# Mutating an antibody Fv against a quinol monooxygenase

The surface this antibody covers on its target, a quinol monooxygenase, includes a helical stretch, the loop that follows it and parts of the neighboring strands. It mixes hydrophobic side chains with charged ones and exposed backbone.

Target sequence: MIIIHATFHVRQENRDLFQTESVPLITGSRMESGNIRYTLYEDPSDRNSFILVEEWKDEKAVQRHRQSAQVTAFMARADLLFDRPTAISCYSARKLPSE

Starting Fv: VH: EVQLEESGGGLVTPGGSLRLSCAASGYTASALHMSWVRQTPEKRLEWVAFIYNLYNFKSYPDTVKGRFTISRDDAKNTLYLQMSSLQSEDTAMYYCTRRYTLKKEYWGRGTTLTVSS VL: QAVVTQESALTTSPGETVTLTCRSSTGAVTELNSANWVQEKPDHLFTGLIGATNNRLAGVPVRFSGSLIGGKAALTITGAQTEDEAIYFCALKYGTHWVFGGGTKLTVL

Backbone model:
């Protein structure tokens, strides 16, 4: 299982645009067969900071996702949205039993 | 202050390969995106490759897609352009660019590639 | 295959306001085209001026502004100065691809 954390900081004036543009990204990515989780969270202490939490079955699923139509559409607007470089962490993980 | 220095240009025969490098010095934070842009002998600017920090997303024009690969080494603060199957139309001055914030963008001074028989 | 068109040359005088335009073959230029403006001075000195249509980059004089006018991207120099004599390129984003215009040579006399 692959876990990805993508952290965004958006321009104040682009916050609404970012939230609007993230809907097709999230919806489309959740329909991919290799997707386990794809959820955007807002930082309650800084409303312009967000984390996207992704979980994928394997590296092949991640590669297909990176080339998807919804990612490409989102990247067409990247110049408008962010005022800082995004931070991305990628982990190979095994889900532990919940006992 | 950030300074960008391209290197690795030279004279290559058609079908050859070459790797360009762009080292950044001074302030070395992660960039929002980085690119290679070339100026042809006819003085036209052409985008050659983009890499975004987000998703490590790479984009190329059709003229170089499959022949050129952009990559980065964050530990060395260096951007690369691997070029193969070079053609005479690839002759140009190659510039690297970096955008660190919405307000901070830097251009290098360029490195010359000549593809000639 | 998009073509980006700029005036080939414009002449202005110190203190005058001049506007350079950037037109798309595919239709009206919008904020989605993320217009960028770059200045070239001798010897191959490139300086970014404007990103994302109207976002003036750090260190760029306030006399430079970017906008959308009449379905085109525009670079306006309010109160042109002799040091503004240069070649100005625009670039428009189409999806994840970028296309440069042919450049406008601005002469300040």
């Amino acid at each position: 299982m692959i876990i990805i954390h993508a952290t965004f900081h958006v321009r104040q004036e682009n916050r609404d645009l970012f939230q609007t543009e993230s809907v097709p990204l999230i919806t489309g990515s959740r329909m991919e067969s290799g997707n386990i989780r794809y959820t955007l969270y807002e930082d309650p202490s800084d409303r312009n900071s967000f984390i996207l939490v992704e979980e994928w079955k394997d590296e092949k699923a991640v590669q297909r996702h990176r080339q998807s139509a919804q990612v490409t559409a989102f990247m067409a607007r990247a110049d408008l949205l962010f005022d800082r470089p995004t931070a991305i962490s990628c982990y190979s993980a095994r889900k532990l039993p919940s006992e | 202050e950030v300074q960008l220095e391209e290197s690795g240009g030279g004279l290559v025969t058609p079908g050859g390969s070459l790797r360009l490098s762009c080292a950044a010095s001074g302030y070395t934070a992660s960039a929002l995106h980085m690119s290679w842009v070339r100026q042809t002998p006819e003085k036209r600017l052409e985008w050659v490759a983009f890499i975004y920090n987000l998703y490590n997303f790479k984009s190329y024009p059709d003229t170089v897609k499959g022949r050129f690969t952009i990559s980065r080494d964050d530990a060395k603060n260096t951007l690369y352009l691997q070029m193969s199957s070079l053609q005479s139309e690839d002759t140009a001055m190659y510039y690297c660019t970096r955008r660190y914030t919405l307000k901070k963008e830097y251009w290098g001074r360029g490195t010359t590639l000549t593809v000639s028989s | 295959q998009a073509v980006v068109t700029q005036e080939s040359a414009l002449t202005t005088s110190p203190g005058e306001t001049v506007t350079l335009t950037c037109r798309s073959s595919t239709g009206a230029v919008t904020e989605l085209n993320s217009a960028n403006w770059v200045q070239e001075k001798p010897d191959h000195l490139f300086t970014g001026l404007i990103g994302a249509t109207n976002n003036r980059l750090a260190g760029v004089p306030v006399r430079f502004s970017g906008s959308l006018i009449g379905g085109k991207a525009a670079l306006t120099i309010t109160g042109a100065q002799t040091e503004d004599e240069a070649i100005y390129f625009c670039a428009l984003k189409y999806g994840t691809h970028w296309v440069f215009g042919g450049g406008t040579k601005l002469t300040v006399l």

Antibody residues carry H: or L: for the heavy or light chain and are numbered sequentially along each chain, while target residues have no prefix. All structures and binding effects here are computational predictions, with no experimental measurements behind them. Each round mutates the reference, meaning the best design so far, and is compared with it.

## Round 1: H:L32I

H:Leu32, in CDR-H1, rests against Pro85 in the target's loop. The model says H:L32I leaves the interface intact, with no real gain, so the reference stays. Isoleucine keeps Pro85 and also reaches Arg84. Either branched hydrophobic side chain seems able to cover this spot.

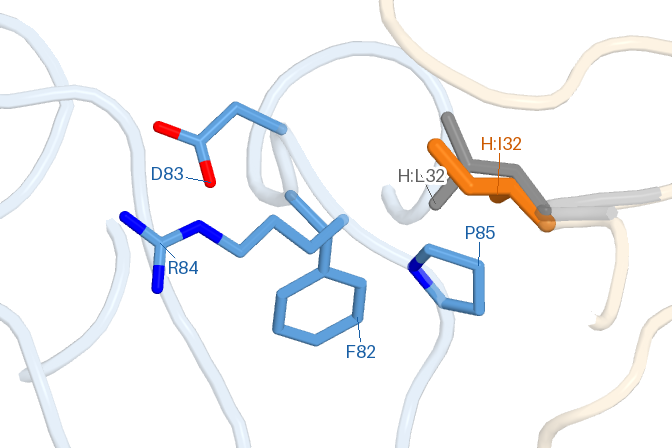
H:L32I beside Arg84 and Pro85, with the old side chain gray, the new one orange and target residues blue, as in all close-ups. Each close-up shows one of several predicted models, with close polar atoms joined by dashes; the description keeps to bonds found in a majority of the models.

## Round 2: L:K93D

L:Lys93, in CDR-L3, forms a salt bridge with Asp79, lies against Ala76 and hydrogen-bonds to the backbone of Met75 and Ala76. L:K93D is predicted to be highly unfavorable for binding and is dropped. The model cannot place the variant with confidence. Aspartate cannot donate those hydrogen bonds, and its charge probably repels Asp79.

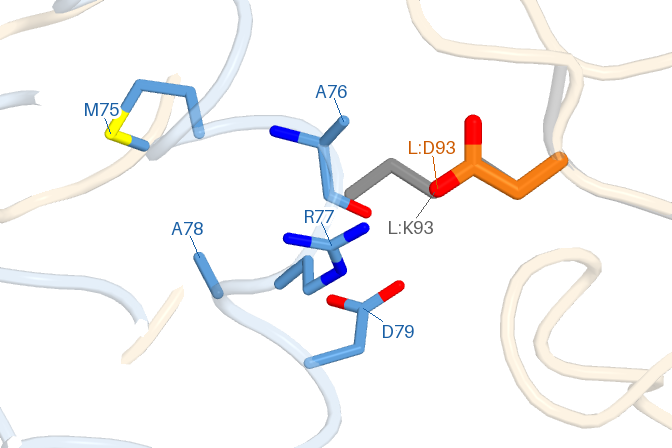
L:K93D overlaid on the earlier design's pose, near Met75, Ala76 and Asp79.

## Round 3: H:Y55T/L:E31F

H:Tyr55, in CDR-H2, hydrogen-bonds to Tyr38 and contacts Arg66, Val71 and Met75, while L:Glu31 only grazes Leu80. The computed effect of the pair on binding is strongly unfavorable, and neither is kept. No reliable binding mode emerges. Losing a well-packed ring is a plausible cause, but the new light-chain phenylalanine could also contribute.

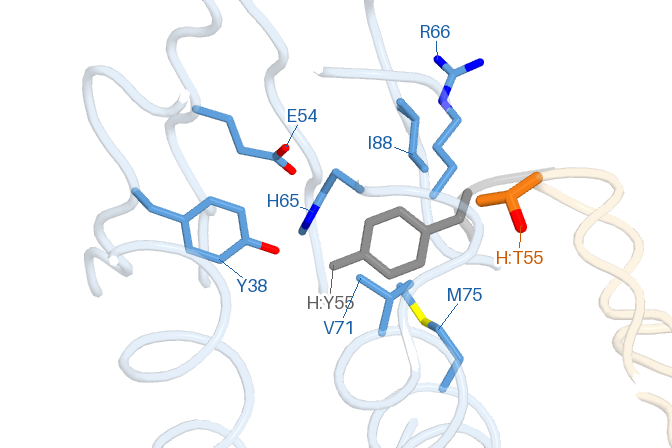
H:Y55T with Tyr38, Arg66, Val71 and Met75.

## Round 4: H:F57G/H:L102Y

H:Phe57 covers Val71, Thr72 and Met75, and H:Leu102, in CDR-H3, touches Arg11, Phe82 and Asp83. The predicted affinity with both mutations trails the reference by a wide margin, so they are discarded. The pose becomes uncertain. Glycine may leave the helical patch uncovered, or tyrosine may crowd the loop, and this round cannot separate the two.

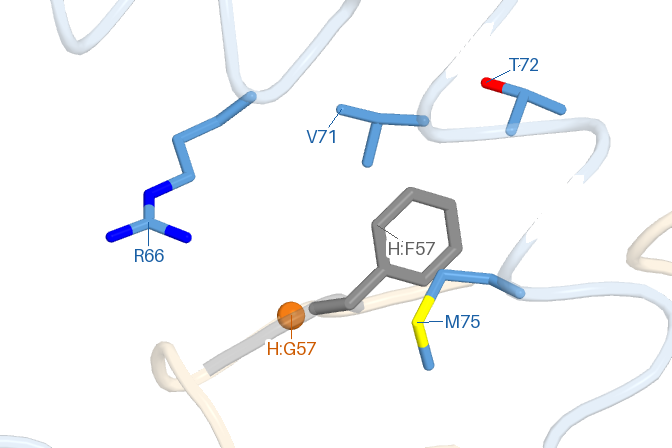
H:F57G superimposed on the earlier pose, facing Val71, Thr72 and Met75.

## Round 5: H:Y100W

H:Tyr100, in CDR-H3, makes only a glancing contact with Pro85. The model says H:Y100W leaves binding about where it was, and tyrosine stays. Tryptophan sits more fully on Pro85, and H:Thr101 now meets Asp83. A larger ring apparently fits, though the added contact brings no clear benefit.

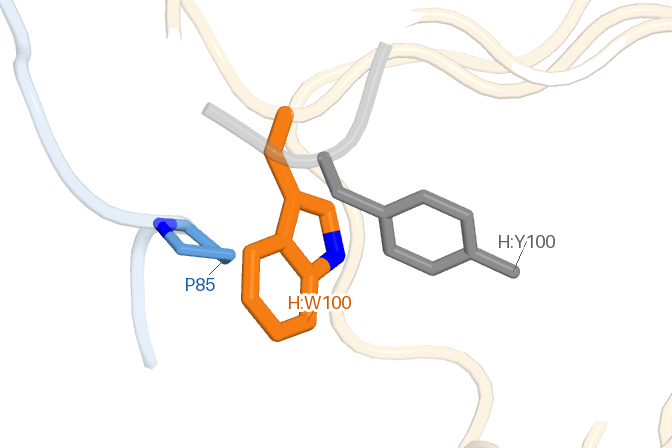
H:Y100W next to Pro85.

## Round 6: L:T96N

L:Thr96, in CDR-L3, leans on Met75. L:T96N is predicted to be highly favorable for binding and becomes the reference. Asparagine contacts Met75 and Ala76 and hydrogen-bonds to the backbone of Thr72 and Ala76. Its amide extends farther than threonine's hydroxyl, which probably lets it satisfy exposed backbone groups along the helix.

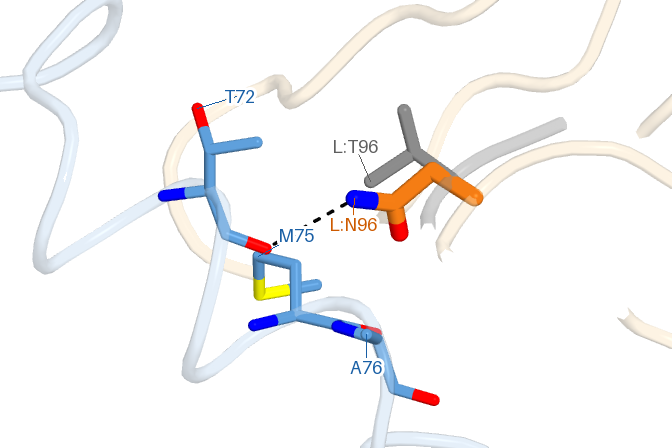
L:T96N alongside Thr72, Met75 and Ala76.

## Round 7: H:Y100T

In the current reference, H:Tyr100 just brushes Arg84 and Pro85. The computed effect of H:Y100T is a large loss in binding, so it is rejected. Threonine makes no lasting target contact, H:Leu102 loses its packing against Arg11 and Asp83, and L:Lys93 loses its packing against Asp79. Since tryptophan is tolerated, I infer that a big ring here holds CDR-H3 and its neighbors in position.

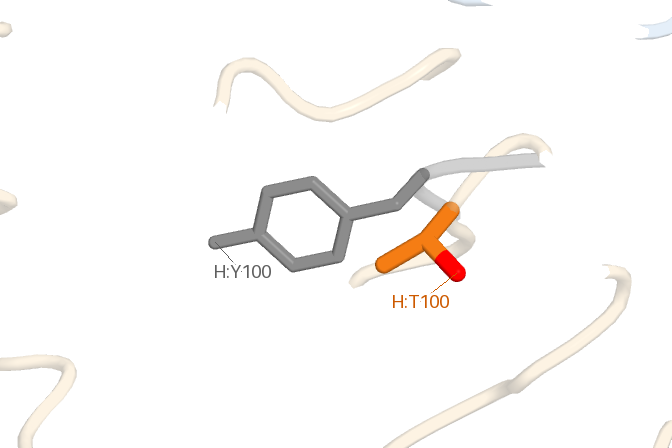
H:Y100T, with no target residue near enough to draw.

## Round 8: H:Y52M

H:Tyr52, in CDR-H2, packs against Met75 and Ala78 and hydrogen-bonds to Asp79. The predicted affinity of H:Y52M falls far below that of the reference, which stands.

Methionine keeps the packing but loses the bond to Asp79. Elsewhere, H:Leu54 trades Phe82 for Ile88, H:Tyr55 gains a hydrogen bond to Glu54, H:Phe57 leaves Val71, and L:Lys93 loses its bond to the Met75 backbone. Tyrosine's rigid ring and hydroxyl likely help set how the antibody sits on the helix.

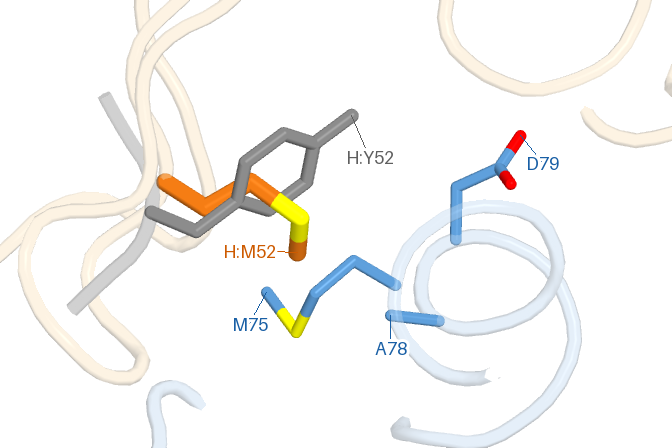
H:Y52M with Met75, Ala78 and Asp79.

## Round 9: L:K93A

L:Lys93 still ties the Met75 and Ala76 backbone and the Asp79 side chain to the antibody. The model says L:K93A greatly weakens the interface, and lysine is retained. As with aspartate, no trustworthy pose appears. Alanine adds no opposing charge, so losing the lysine's own interactions seems enough to explain both results.

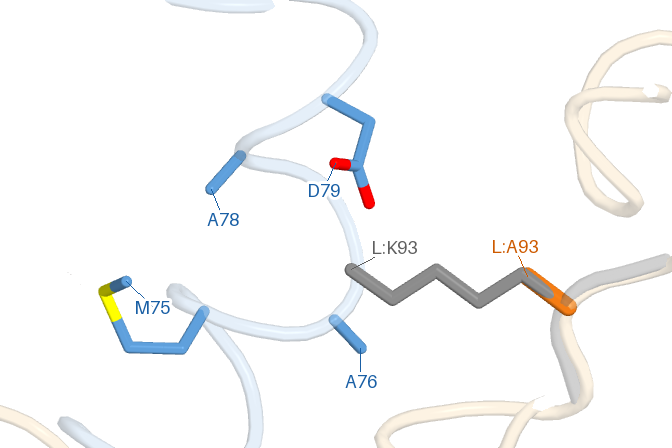
L:K93A placed on the earlier design's pose, near Met75, Ala76 and Asp79.

## Round 10: H:Y52H/H:F57Y

H:Tyr52 contacts Met75, Ala78 and Asp79, and H:Phe57 lies over Val71, Thr72 and Met75. Together the mutations are predicted to be very unfavorable for binding, and both are dropped.

H:Tyr57 keeps the phenylalanine's contacts, but H:His52 retains only Met75. Its neighbors shift too, with H:Tyr55 leaving Met75 and bonding to Glu54. The missing Asp79 bond echoes round 8, making histidine the likelier cause, although the pairing prevents a firm assignment.

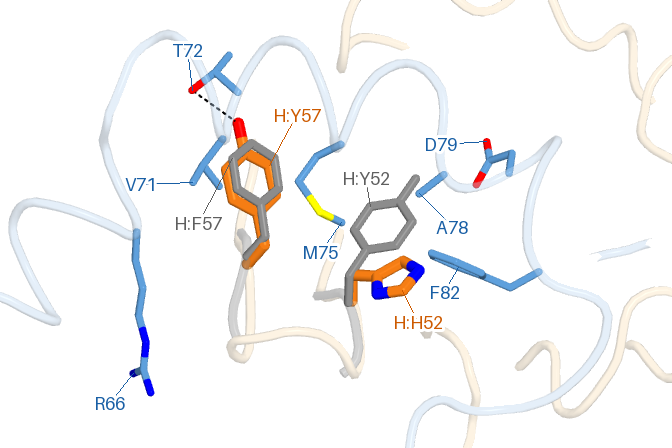
H:Y52H/H:F57Y with Val71, Thr72, Met75, Ala78 and Asp79.

## Round 11: H:T101D/H:L102G

H:Thr101 lightly touches Asp83 and Pro85, while H:Leu102 packs against Arg11 and Asp83. The computed effect on binding is neutral, so the reference is unchanged. H:Asp101 only skims Asp83, and H:Gly102 forms a backbone-to-backbone hydrogen bond with it. That bond may offset the lost packing, suggesting that leucine is dispensable, at least in this pairing.

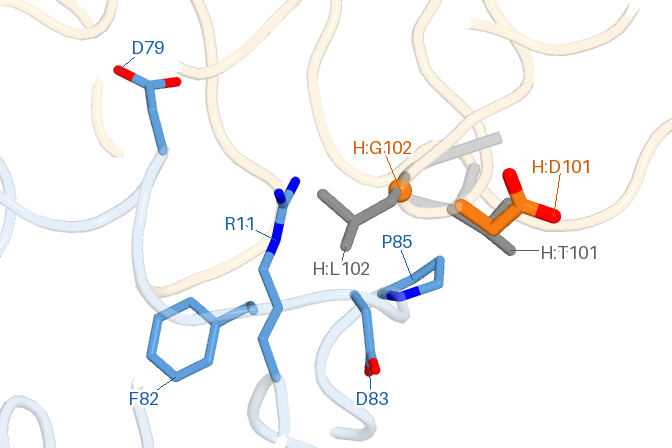
H:T101D/H:L102G near Arg11, Asp83 and Pro85.

## Round 12: H:N56Q

H:Asn56, in CDR-H2, has no persistent contact with the target. The predicted affinity with H:N56Q roughly equals that of the reference, and asparagine stays. Glutamine finds no stable partner either, so the longer amide presumably remains in solvent.

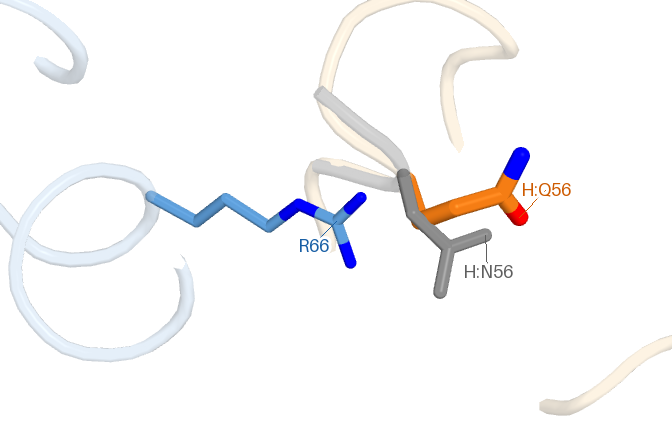
H:N56Q with Arg66 nearby.

## Round 13: L:S34A/L:N55I

L:Ser34, in CDR-L1, grazes Asp79 and Leu80, and L:Asn55, in CDR-L2, has no regular target contact. The model says the pair strengthens the interface, and both enter the reference.

L:Ala34 keeps the same faint contacts, while L:Ile55 settles against Arg11, whose long carbon stem can suit a hydrophobic partner. H:Tyr52 also gains packing with Asp79, and H:Leu102 forms a backbone hydrogen bond with the Asp83 backbone. Isoleucine has the more visible role, but neither mutation is tested alone.

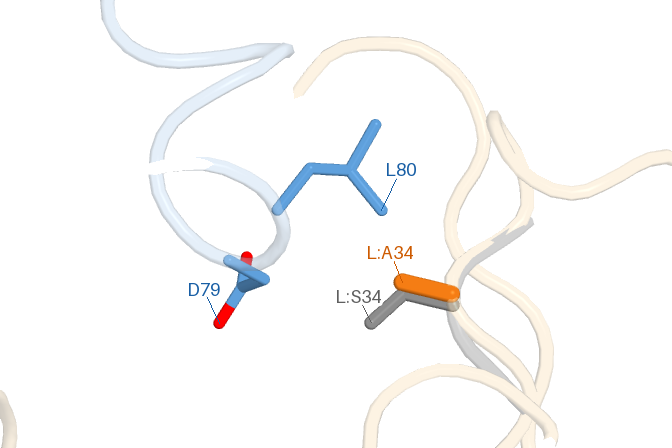
L:S34A beside Asp79 and Leu80.

## Round 14: H:S30G

H:Ser30, in CDR-H1, lies at the margin of Pro85 and Thr86. H:S30G is predicted to be neutral for binding and is not adopted. Glycine keeps only a light touch on Pro85, so the serine hydroxyl probably contributes little.

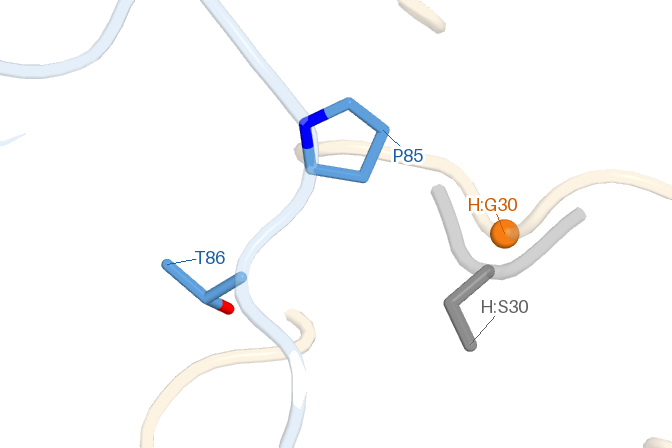
H:S30G near Pro85 and Thr86.

## Round 15: L:W98I

L:Trp98, in CDR-L3, presses against Asp79. The computed effect of L:W98I on binding is unfavorable, so tryptophan remains. Isoleucine has no consistent target contact, H:Tyr52 loses its packing with Asp79, and L:Lys93 loses its bond to the Met75 backbone. The broad indole ring likely braces the residues gathered around Asp79.

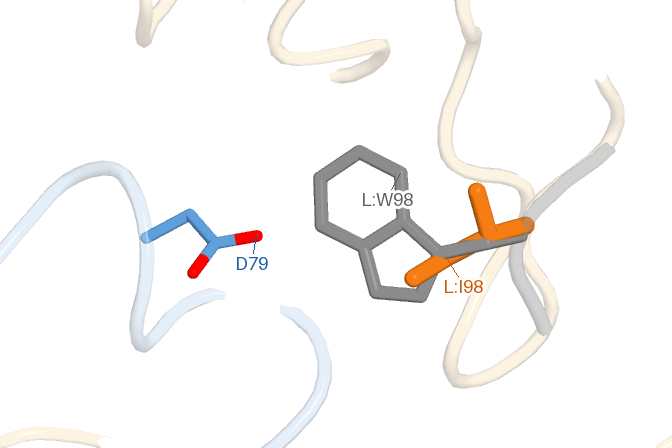
L:W98I opposite Asp79.

## Round 16: H:Y55F

H:Tyr55 hydrogen-bonds to Tyr38, contacts His65, Arg66, Val71 and Met75, and bonds to Arg66 through its own backbone. The predicted affinity with H:Y55F exceeds that of the reference, and the mutation is carried forward.

Phenylalanine gives up the Tyr38 bond and the packing on Arg66, but keeps the other contacts and adds Leu25 and Leu52. H:Thr101 also settles onto Pro85. The pocket seems to prefer a nonpolar ring, perhaps because burying a hydroxyl costs more than its hydrogen bond repays.

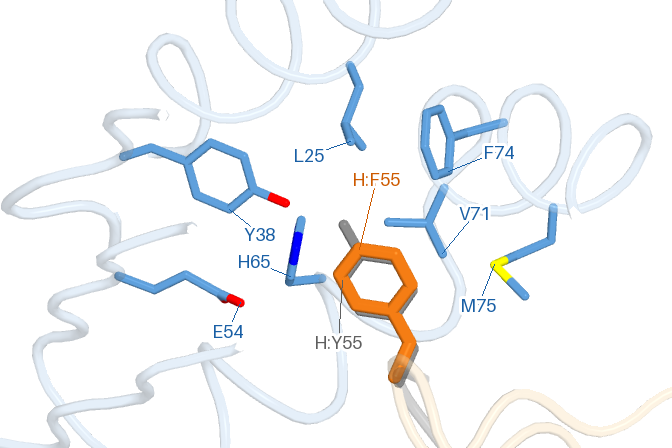
H:Y55F among Leu25, Tyr38, His65, Val71 and Met75.

## Round 17: H:L102R

H:Leu102 packs against Arg11 and Asp83, with a main-chain hydrogen bond to the latter. The model says H:L102R sharply weakens the interface, so it is discarded. Arginine still touches both residues, but the backbone bond disappears, its positive charge sits close to Arg11, and H:Phe55 loses Leu52. Repulsion probably outweighs any attraction to Asp83. Bulk may matter too, given the results with tyrosine and glycine, though both came in pairs.

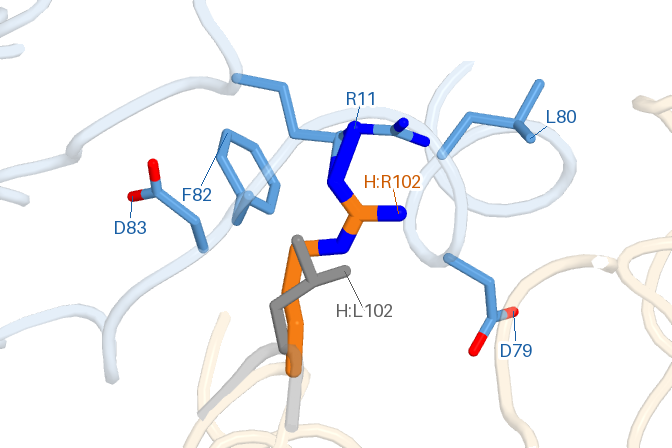
H:L102R near Arg11 and Asp83.

## Round 18: L:A52K

L:Ala52, in CDR-L2, makes marginal contact with Arg11, Asp79 and Leu80. L:A52K is predicted to be strongly unfavorable for binding and is not kept.

Lysine packs against Asp79 and hydrogen-bonds to its backbone. However, H:Leu102 loses its bond to Asp83, L:Lys93 its packing on Ala76, and L:Trp98 its contact with Asp79. The long, charged side chain probably disturbs an already crowded site.

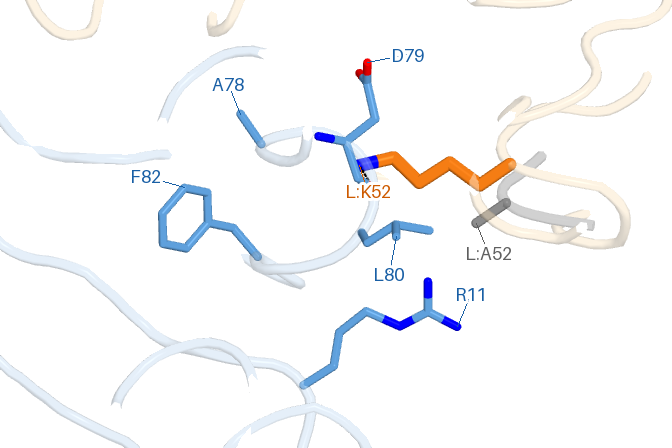
L:A52K near Arg11, Asp79 and Leu80.

## The resulting design

The best design overall carries H:Y55F/L:S34A/L:N55I/L:T96N. It is predicted to bind far better than the starting Fv, with a confidently modelled interface.

Final Fv: VH: EVQLEESGGGLVTPGGSLRLSCAASGYTASALHMSWVRQTPEKRLEWVAFIYNLFNFKSYPDTVKGRFTISRDDAKNTLYLQMSSLQSEDTAMYYCTRRYTLKKEYWGRGTTLTVSS VL: QAVVTQESALTTSPGETVTLTCRSSTGAVTELNAANWVQEKPDHLFTGLIGATNIRLAGVPVRFSGSLIGGKAALTITGAQTEDEAIYFCALKYGNHWVFGGGTKLTVL

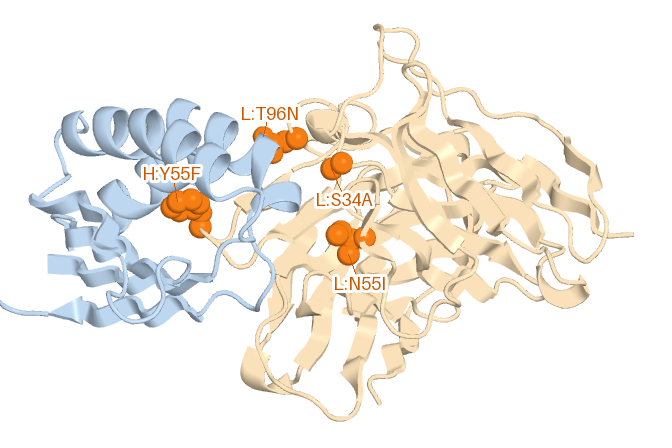
The final complex, with the target pale blue, the binder pale orange and side chains that differ from the start as orange spheres.

## What this target wants

The predictions favor polar partners for the helical stretch from Thr72 to Asp79. L:Lys93 pairs with Asp79 and the nearby backbone, L:Asn96 adds backbone hydrogen bonds, H:Tyr52 offers Asp79 a hydroxyl, and L:Trp98 appears to support the cluster.

They also favor nonpolar bulk next door, with H:Phe55 in the pocket lined by Leu25, Leu52, Val71 and Met75. H:Phe57 covers the adjacent helix, though it is never mutated alone. H:Leu54 against Phe8 and Phe82 and H:Asn53 bonded to Thr86 persist in the final design but are untested.

Near the target's loops, the models favor a large aromatic at H:100 and a modest, uncharged residue at H:102. L:Ile55 against Arg11 is favored in combination with L:Ala34. H:30, H:32 and H:56 tolerate the small changes tried.

The predictions argue against replacing L:Lys93 or H:Tyr52, shrinking H:Tyr100 or L:Trp98, and putting long, positive side chains near Arg11 at H:102 or L:52. A new contact is worth little if it displaces the ones already holding the interface together.